The target is a type II toxin-antitoxin system toxin of the RelE/ParE family, from Flavobacteriaceae: MVRTIRWTSRADRIFTEILEFYYRSTKSKSYSRKLNREIDEVLELIKIYPFLGMPSDVAYTRVFVSGHFKIFYEVKPDEIVVQLVWDTRQDPEKFPLT

The starting binder is an antibody Fv, numbered sequentially along its heavy and light chains: VH: EVQLVESGGGLIQPGGSLRLSCAASGFTDGAPKMSWVRQAPGKGLEWVSVIDSDGDTDYADSVKGRFTISRDNSKNTLYLQMSSLRAEDTAVYYCARSEPGILKYWGQGTMVTVSS VL: DIQMTQSPFTLSASVGDRVTITCRASQSTSNLLNWYQQKPGKAPKLLIYAINGLQSGVPSRFSGSESGTDFTLTISSLQPEDFATYYCQQKHLFTSTFGQGTKVEIK

Co-folded model of the target and the binder:
């Protein structure tokens, strides 16, 4: 069967902060809902094709680019682990993965 | 099998309005993401618009403010309302169904000609 | 304003030739770069999804690859049914962009 999606606590928190940022800045849920759906669609595709993302500089972590967002994930036998959803318009010095 | 059939094309003068329809059949999921793509005679493909499963829309800059994508899920029909038409809008218009990130199913297209 | 530049615009080839078509993105790339085939008077047909995924029913002579911002469609041994126009397409976050197309013609 196809792998399940698991979010690390850090990835979940950071993505939630992204969604909240867009909610507050646009004063509408519309963009955040649309973004959440687009990310979910990409993750469903990654479940089917786990190696769609390119190798990254972060150990065991692949990166998939969707617009100005990067999705960092690890492929495990039974799951896809989302390590980070990164907004590339943010300060690169704040990038949390090493 | 999935089938998409466009209609409503024709000859229209500049500044006119026209509504295209795309009848869909053979879908097994609810309200799929749908796109319009056009192709001017002898030219390449140009993405025009998309509507997602929740009804959110996006447009190419060349048509923003003039074109409106919509759907009627009870009729399995996609629409493109075009207004303020220009000669450069002359093209074959295809509807297409998106699967995540790809345009897997295409209609055969309907021709729109904008000419005086 | 994201643009996809395909090269060559036209390519003359013979049956059996190896054919390479390149698509270059003007900005940072999405891993959702797809290739379509279109024959005259017909709708486009998906060949390659997500750089190198072969769509069901597409012959194995078709392949895709990438290097930096350059994406390549390769036909390893051109067949008579492969004479067509080929388009790359990059999905962005909410929108999409097509390349201008490459026509593969009989030499």

The site on the toxin includes a helical stretch, where charged R33, K34, R37, E38, E41 and E44 lie among Y31, L35, V42 and L45. Beside it are a loop carrying Y49, L52 and M54, and a strand from V63 to S66 that turns through G67 and H68 to F69. All structures and binding effects here come from computation, not experiment. The starting antibody has no well-defined position on the toxin.

What does light N31L do, replacing a polar amide in CDR-L1 with leucine? The asparagine has no reliable contacts to guide a guess. The variant is a poorer predicted binder and is set aside. It finds no settled position either, so contacts cannot explain the decline.

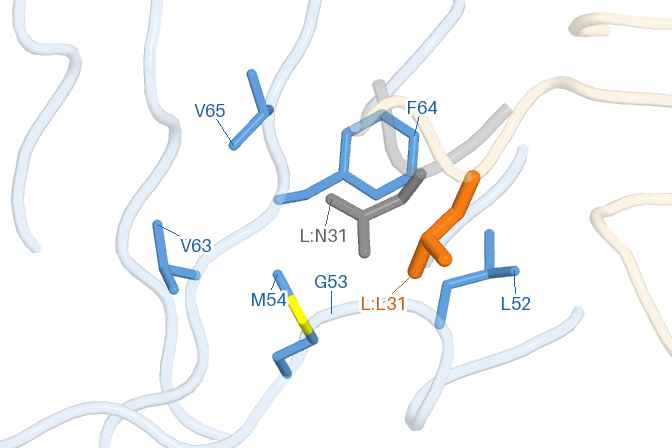
Light N31L near target M54, F64 and V65, with the old side chain gray, the new one orange and target residues blue. Only one of the repeated predictions is pictured each time, with dashes for its possible hydrogen bonds; some don't hold up in repeat predictions, and the text doesn't count them.

How about leucine in CDR-H3, through heavy P100L? The proline likewise has no partner we can assign. Predicted affinity increases greatly, and this becomes the best design so far. The antibody now takes a definite position, with heavy L100 against target E41, V42 and L45. Leucine probably supplies a hydrophobic anchor on the helix, and removing proline may also let the loop change shape.

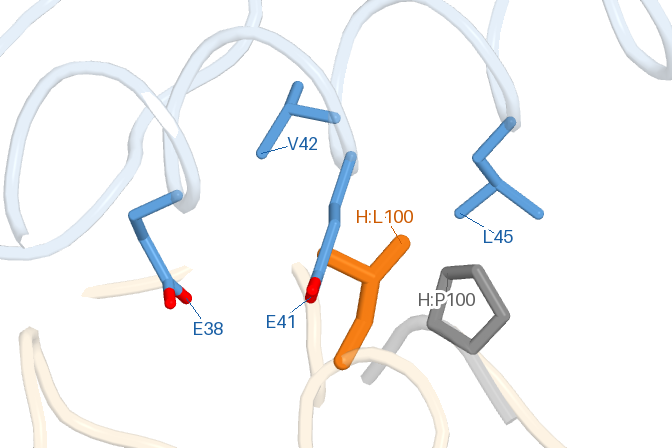
Heavy P100L beside target E38, E41, V42 and L45.

Does the extra methyl group of light S30T matter, where the CDR-L1 serine only grazes target V65? Predicted affinity is about the same, and serine stays. Threonine grazes the same valine, apparently burying little more surface. A new hydrogen bond from the heavy L100 backbone to target E41 brings no evident benefit.

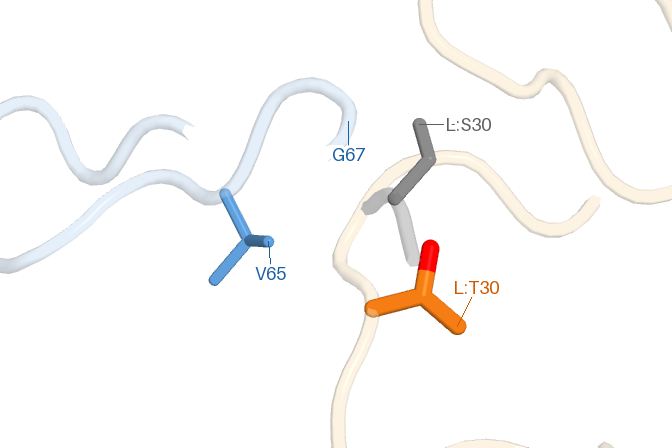
Light S30T with target V65 and G67.

Next door, the backbone of light T29 hydrogen-bonds to that of target G67, so what follows from light T29I? The mutation is predicted to be tolerated, without a gain, and is not kept. The bond disappears and isoleucine just brushes target V65, which suggests that this bond contributes little.

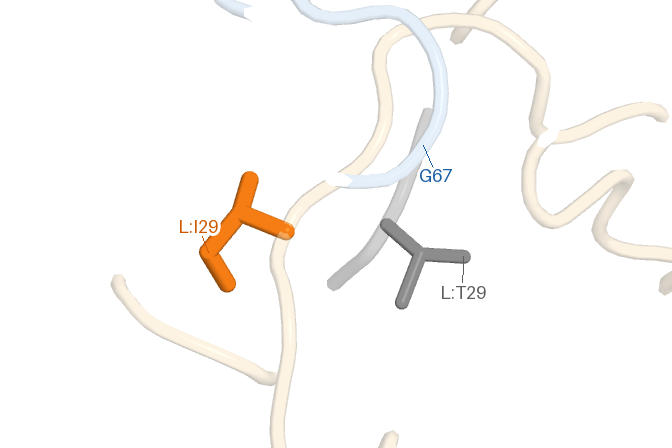
Light T29I next to target G67.

What happens when light L32S puts a small polar residue in place of the CDR-L1 leucine resting on target F64? This is expected to hurt badly, and leucine is retained. The variant no longer has a dependable placement on the toxin. Serine presumably cannot cover the phenylalanine ring, and that hydrophobic contact seems to hold the complex in register.

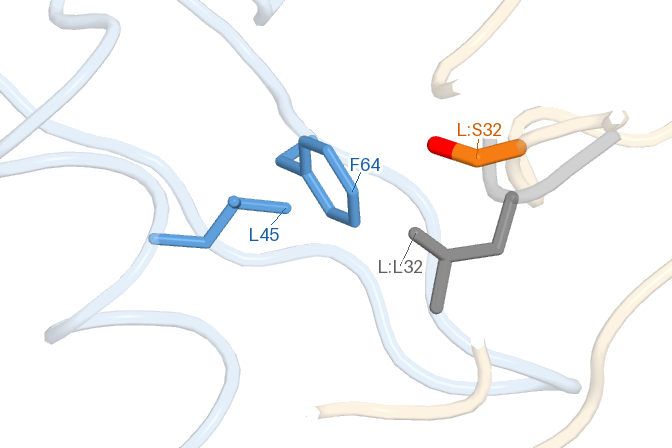
Light L32S, overlaid on the earlier design's pose, with target L45 and F64.

Can heavy A31S make a difference at a CDR-H1 alanine with no lasting target contact? Predicted affinity hardly moves, so alanine remains. Serine makes no lasting contact either, which probably explains the indifference, although light A50 does lose its packing against target L52.

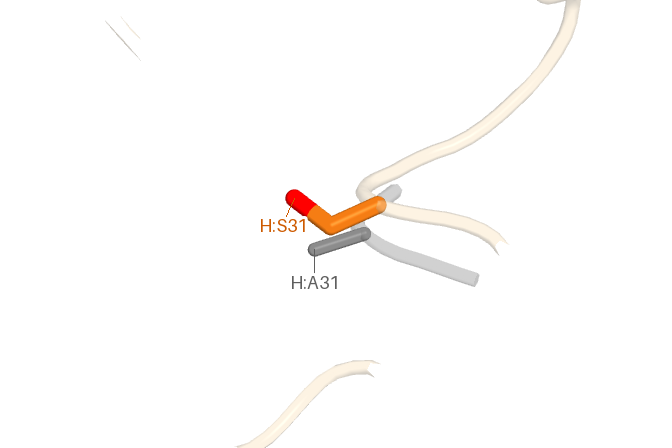
Heavy A31S, with no target residue close enough to draw.

What should we expect from light Y49F/H92F/F94Y? The framework tyrosine, light Y49, packs against target Y49 and hydrogen-bonds to it. In CDR-L3, H92 has no steady partner, while F94 lies against target Y31, K34 and E38. The combination is a better predicted binder, and all three mutations are carried forward.

Light F49 now contacts target Y49 and L52, light F92 covers target S66, G67 and F69, and light Y94 keeps only target K34. Elsewhere, heavy D56 gains a salt bridge to target R33, the heavy T57 backbone bonds to target K34, and heavy L100 shifts from target E41 to E44. Salt bridges from heavy K33 to target E38 and heavy D58 to target K34 are lost. The new packing by light F92 is a plausible reason for the gain, but no mutation can be credited alone.

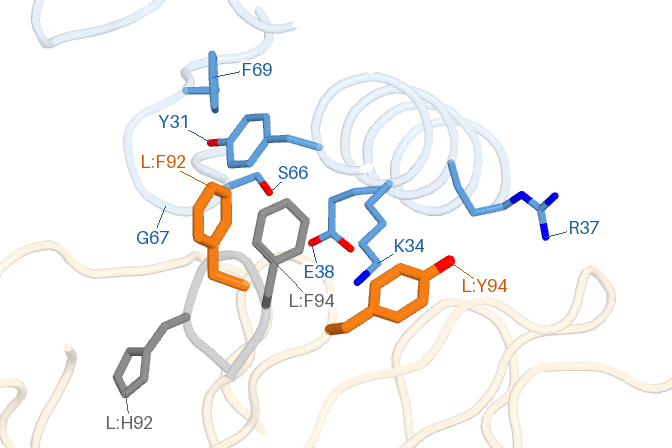
Light H92F/F94Y among target Y31, K34, E38, S66, G67 and F69.

How does heavy D56E/I102K fare together with light T29L? Heavy D56, in CDR-H2, pairs with target R33; heavy I102, in CDR-H3, leans on target L45; and light T29 skims target V65 and G67. Predicted affinity is essentially unchanged, and the set is dropped. Heavy E56 keeps the salt bridge and adds a hydrogen bond to target S30, heavy K102 loses steady contact, and light L29 skims only target V65. The light L93 backbone also bonds to target E38, so gains and losses may cancel.

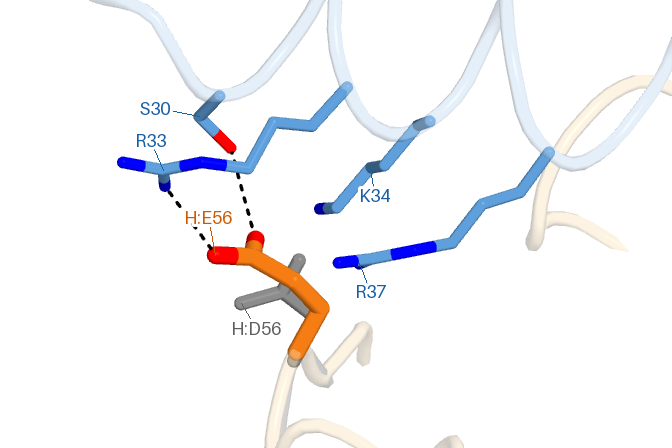
Heavy D56E with target S30, R33, K34 and R37.

Is there room for heavy G101A, where the CDR-H3 glycine just reaches target E41? Alanine is predicted to be tolerated but no better, and glycine stays. Contact with the glutamate remains marginal, and the light L93 backbone again bonds to target E38. The methyl group seems to fit without filling anything useful.

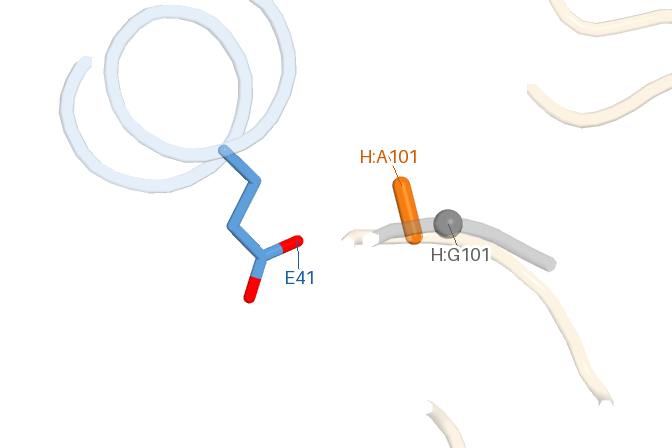
Heavy G101A beside target E41.

What if light A50R/G53E/L93R brings in charged side chains? In CDR-L2, A50 sits against target L52 and F64, and G53 lightly touches target L52; in CDR-L3, L93 lies on target Y31, L35 and E38. The variant is predicted to be severely damaging to binding and is discarded. No reliable complex emerges. Forcing long, charged arginines into hydrophobic contacts is a likely cause, though the three effects cannot be separated.

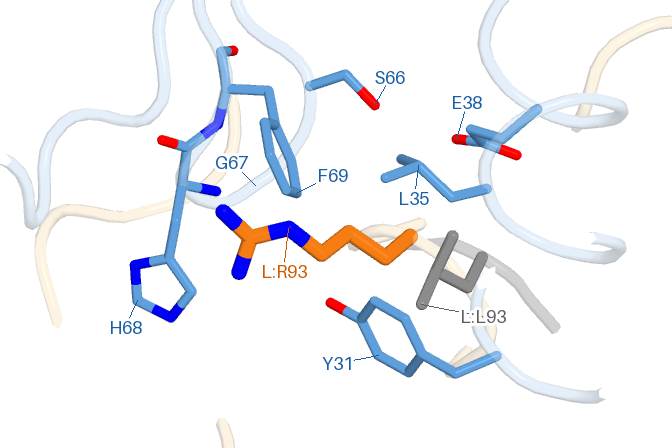
Light L93R, overlaid on the earlier design's pose, near target Y31, L35, E38 and F69.

Does it matter if light S28G removes the side chain of a CDR-L1 serine that scarcely meets target G67? Predicted affinity holds level, and the mutation is not adopted. Glycine has no steady contact, and light N31 stops packing against target V65. The serine appears to be peripheral.

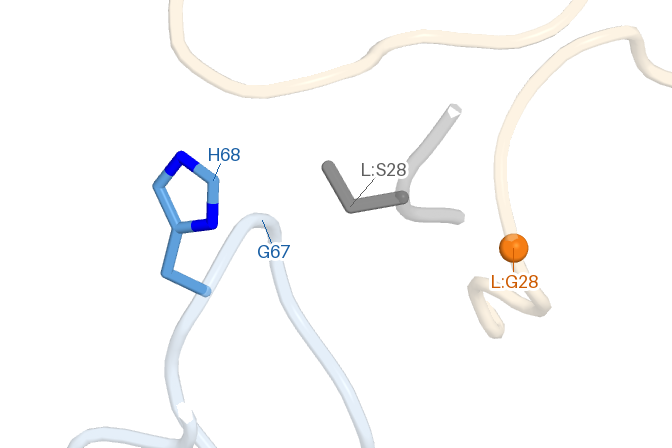
Light S28G near target G67 and H68.

What comes of heavy G101R combined with light S28E/Y94A? The glycine and serine only brush target E41 and G67, respectively, whereas the tyrosine packs against target K34. Predicted affinity is lower, so the best design so far stands.

Heavy R101 does pack and form salt bridges with target E38 and E41, but light E28 has no steady partner and light A94 hardly reaches target K34. Light K91 loses its salt bridge to target E38, and heavy T57 its bond to target K34, which pairs with heavy D58 instead. Heavy D52 packs against target R37 but comes close to the like charge of target E41. The arginine may merely displace existing pairings while alanine gives up packing, though neither is tested alone.

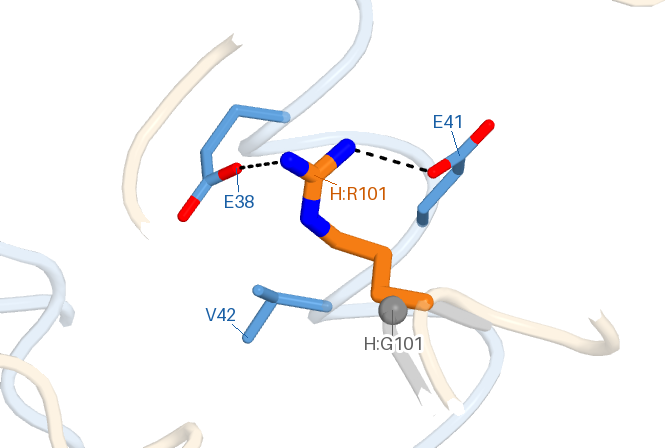
Heavy G101R with target E38, E41 and V42.

Heavy D52 in CDR-H2 is in faint contact with target R37, so how does a large ring fare there, in heavy D52W? Predicted affinity decreases, and aspartate is kept. Tryptophan packs against the arginine and the light L93 backbone bonds to target E38, while target K34 again trades heavy T57 for heavy D58. Perhaps the bulk disturbs the loop, or a negative charge suits this basic patch better.

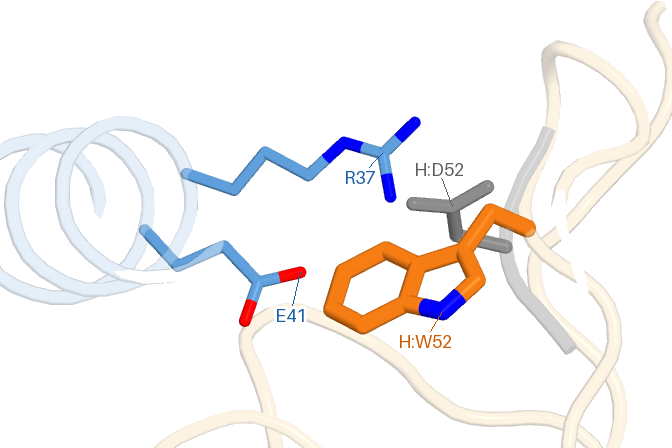
Heavy D52W beside target R37 and E41.

And what of heavy S53G, at the neighboring serine, which has no consistent contact with the toxin? It is predicted to be advantageous and joins the best design so far. Glycine has no steady contact either, yet light S30 now hydrogen-bonds to the target G67 backbone, light L32 packs against target S66, and the light L93 backbone bonds to target E38. Local contacts offer no explanation, but added backbone freedom may let the whole antibody seat differently.

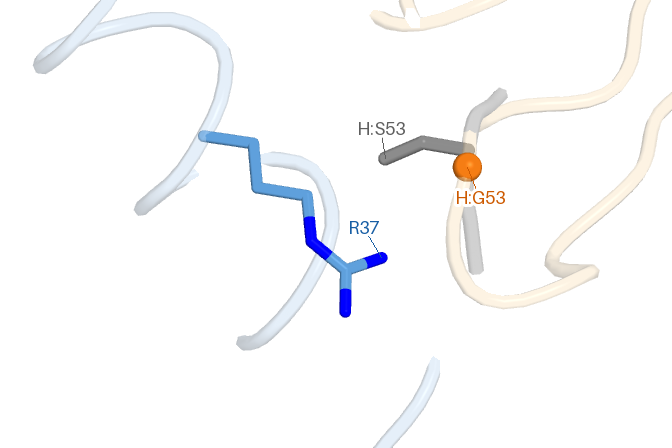
Heavy S53G near target R37.

What does light N52R do in CDR-L2, where the asparagine only grazes target L52? Predicted affinity is higher, and the arginine is carried forward. It hydrogen-bonds to the backbone of target L52 and lies against target M54. Its length probably serves both purposes, offering a hydrocarbon stem for packing and a polar tip for the backbone.

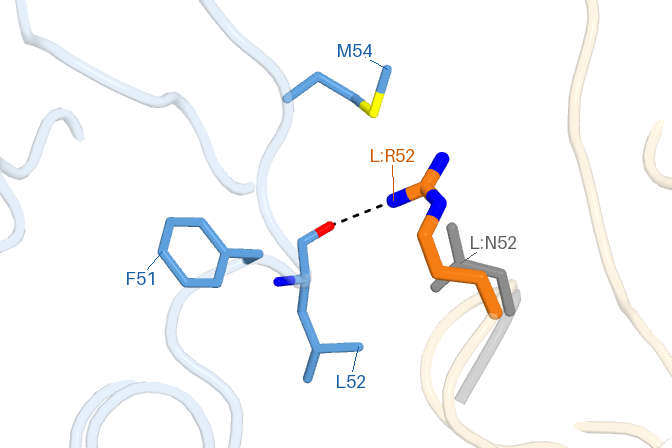
Light N52R with target F51, L52 and M54.

How does light T29K/F49M/L93I compare? The threonine skims target V65 and G67, and the phenylalanine rests on target L45 and Y49. The leucine contacts target Y31, K34, L35 and E38, with a backbone bond to that glutamate. This variant is a poorer predicted binder and is not retained.

Light K29 skims the same residues, but light M49 loses target L45, and light I93 loses target L35 and the backbone bond. Light R52 also shifts its packing from target M54 to L52. Thinner hydrophobic contact with the helix is a reasonable explanation, although no single mutation is isolated.

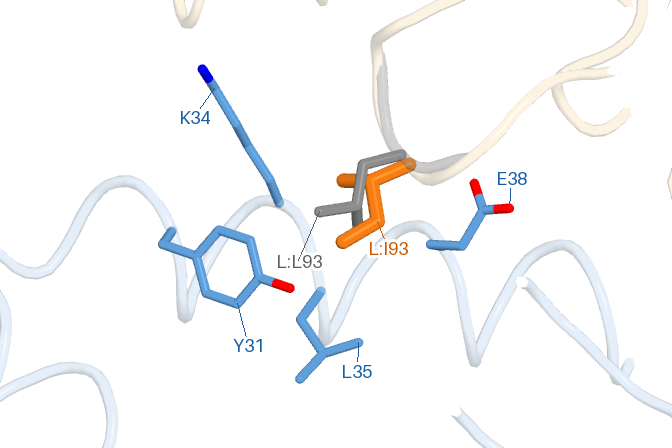
Light L93I among target Y31, K34, L35 and E38.

The best design overall, a far better predicted binder than the start, carries heavy S53G/P100L and light Y49F/N52R/H92F/F94Y: VH: EVQLVESGGGLIQPGGSLRLSCAASGFTDGAPKMSWVRQAPGKGLEWVSVIDGDGDTDYADSVKGRFTISRDNSKNTLYLQMSSLRAEDTAVYYCARSELGILKYWGQGTMVTVSS VL: DIQMTQSPFTLSASVGDRVTITCRASQSTSNLLNWYQQKPGKAPKLLIFAIRGLQSGVPSRFSGSESGTDFTLTISSLQPEDFATYYCQQKFLYTSTFGQGTKVEIK

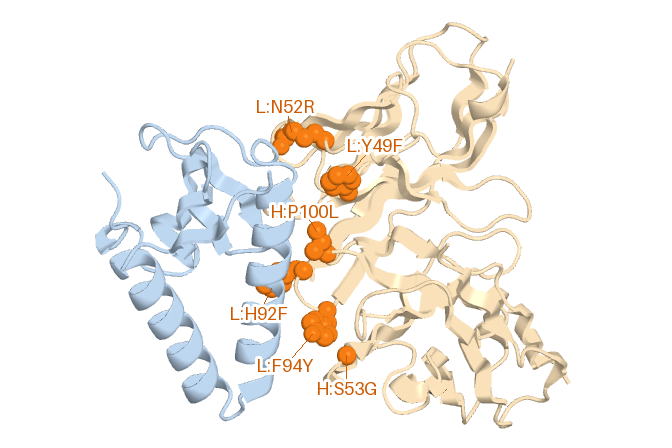
The whole final complex, with the target pale blue, the binder pale orange and side chains that differ from the start as orange spheres.

What, then, does this toxin want from a binder? The predictions favor hydrophobic cover for target V42, L45, Y49, L52 and F64, supplied by heavy L100 and I102 and light L32, F49 and A50. The two leucines have the strongest evidence, each from a single mutation with a large effect, whereas heavy I102 appears more negotiable. In CDR-L3, the favored arrangement has aromatic F92 on the target turn from S66 to F69, L93 on target Y31 and L35, and Y94 on target K34, though these are tested only in combinations.

Around that core, the modelled interface matches charges: heavy D52 and D54 with target R37, heavy D56 with target R33, heavy K33 with target E41, and light K91 with target E38. Light S30, N31 and R52 hydrogen-bond to the target backbone. Arginine at light 52 and glycine at heavy 53 are each expected to help.

The predictions argue against serine at light 32, leucine at light 31 and tryptophan at heavy 52. Less specifically, they disfavor combinations that put charge into the packing sites at light 50 and 93, or that thin the contacts at light 49, 93 and 94. Small changes at light 28 to 30 offer little, and extra salt bridges need not raise predicted affinity when established contacts are lost along with them.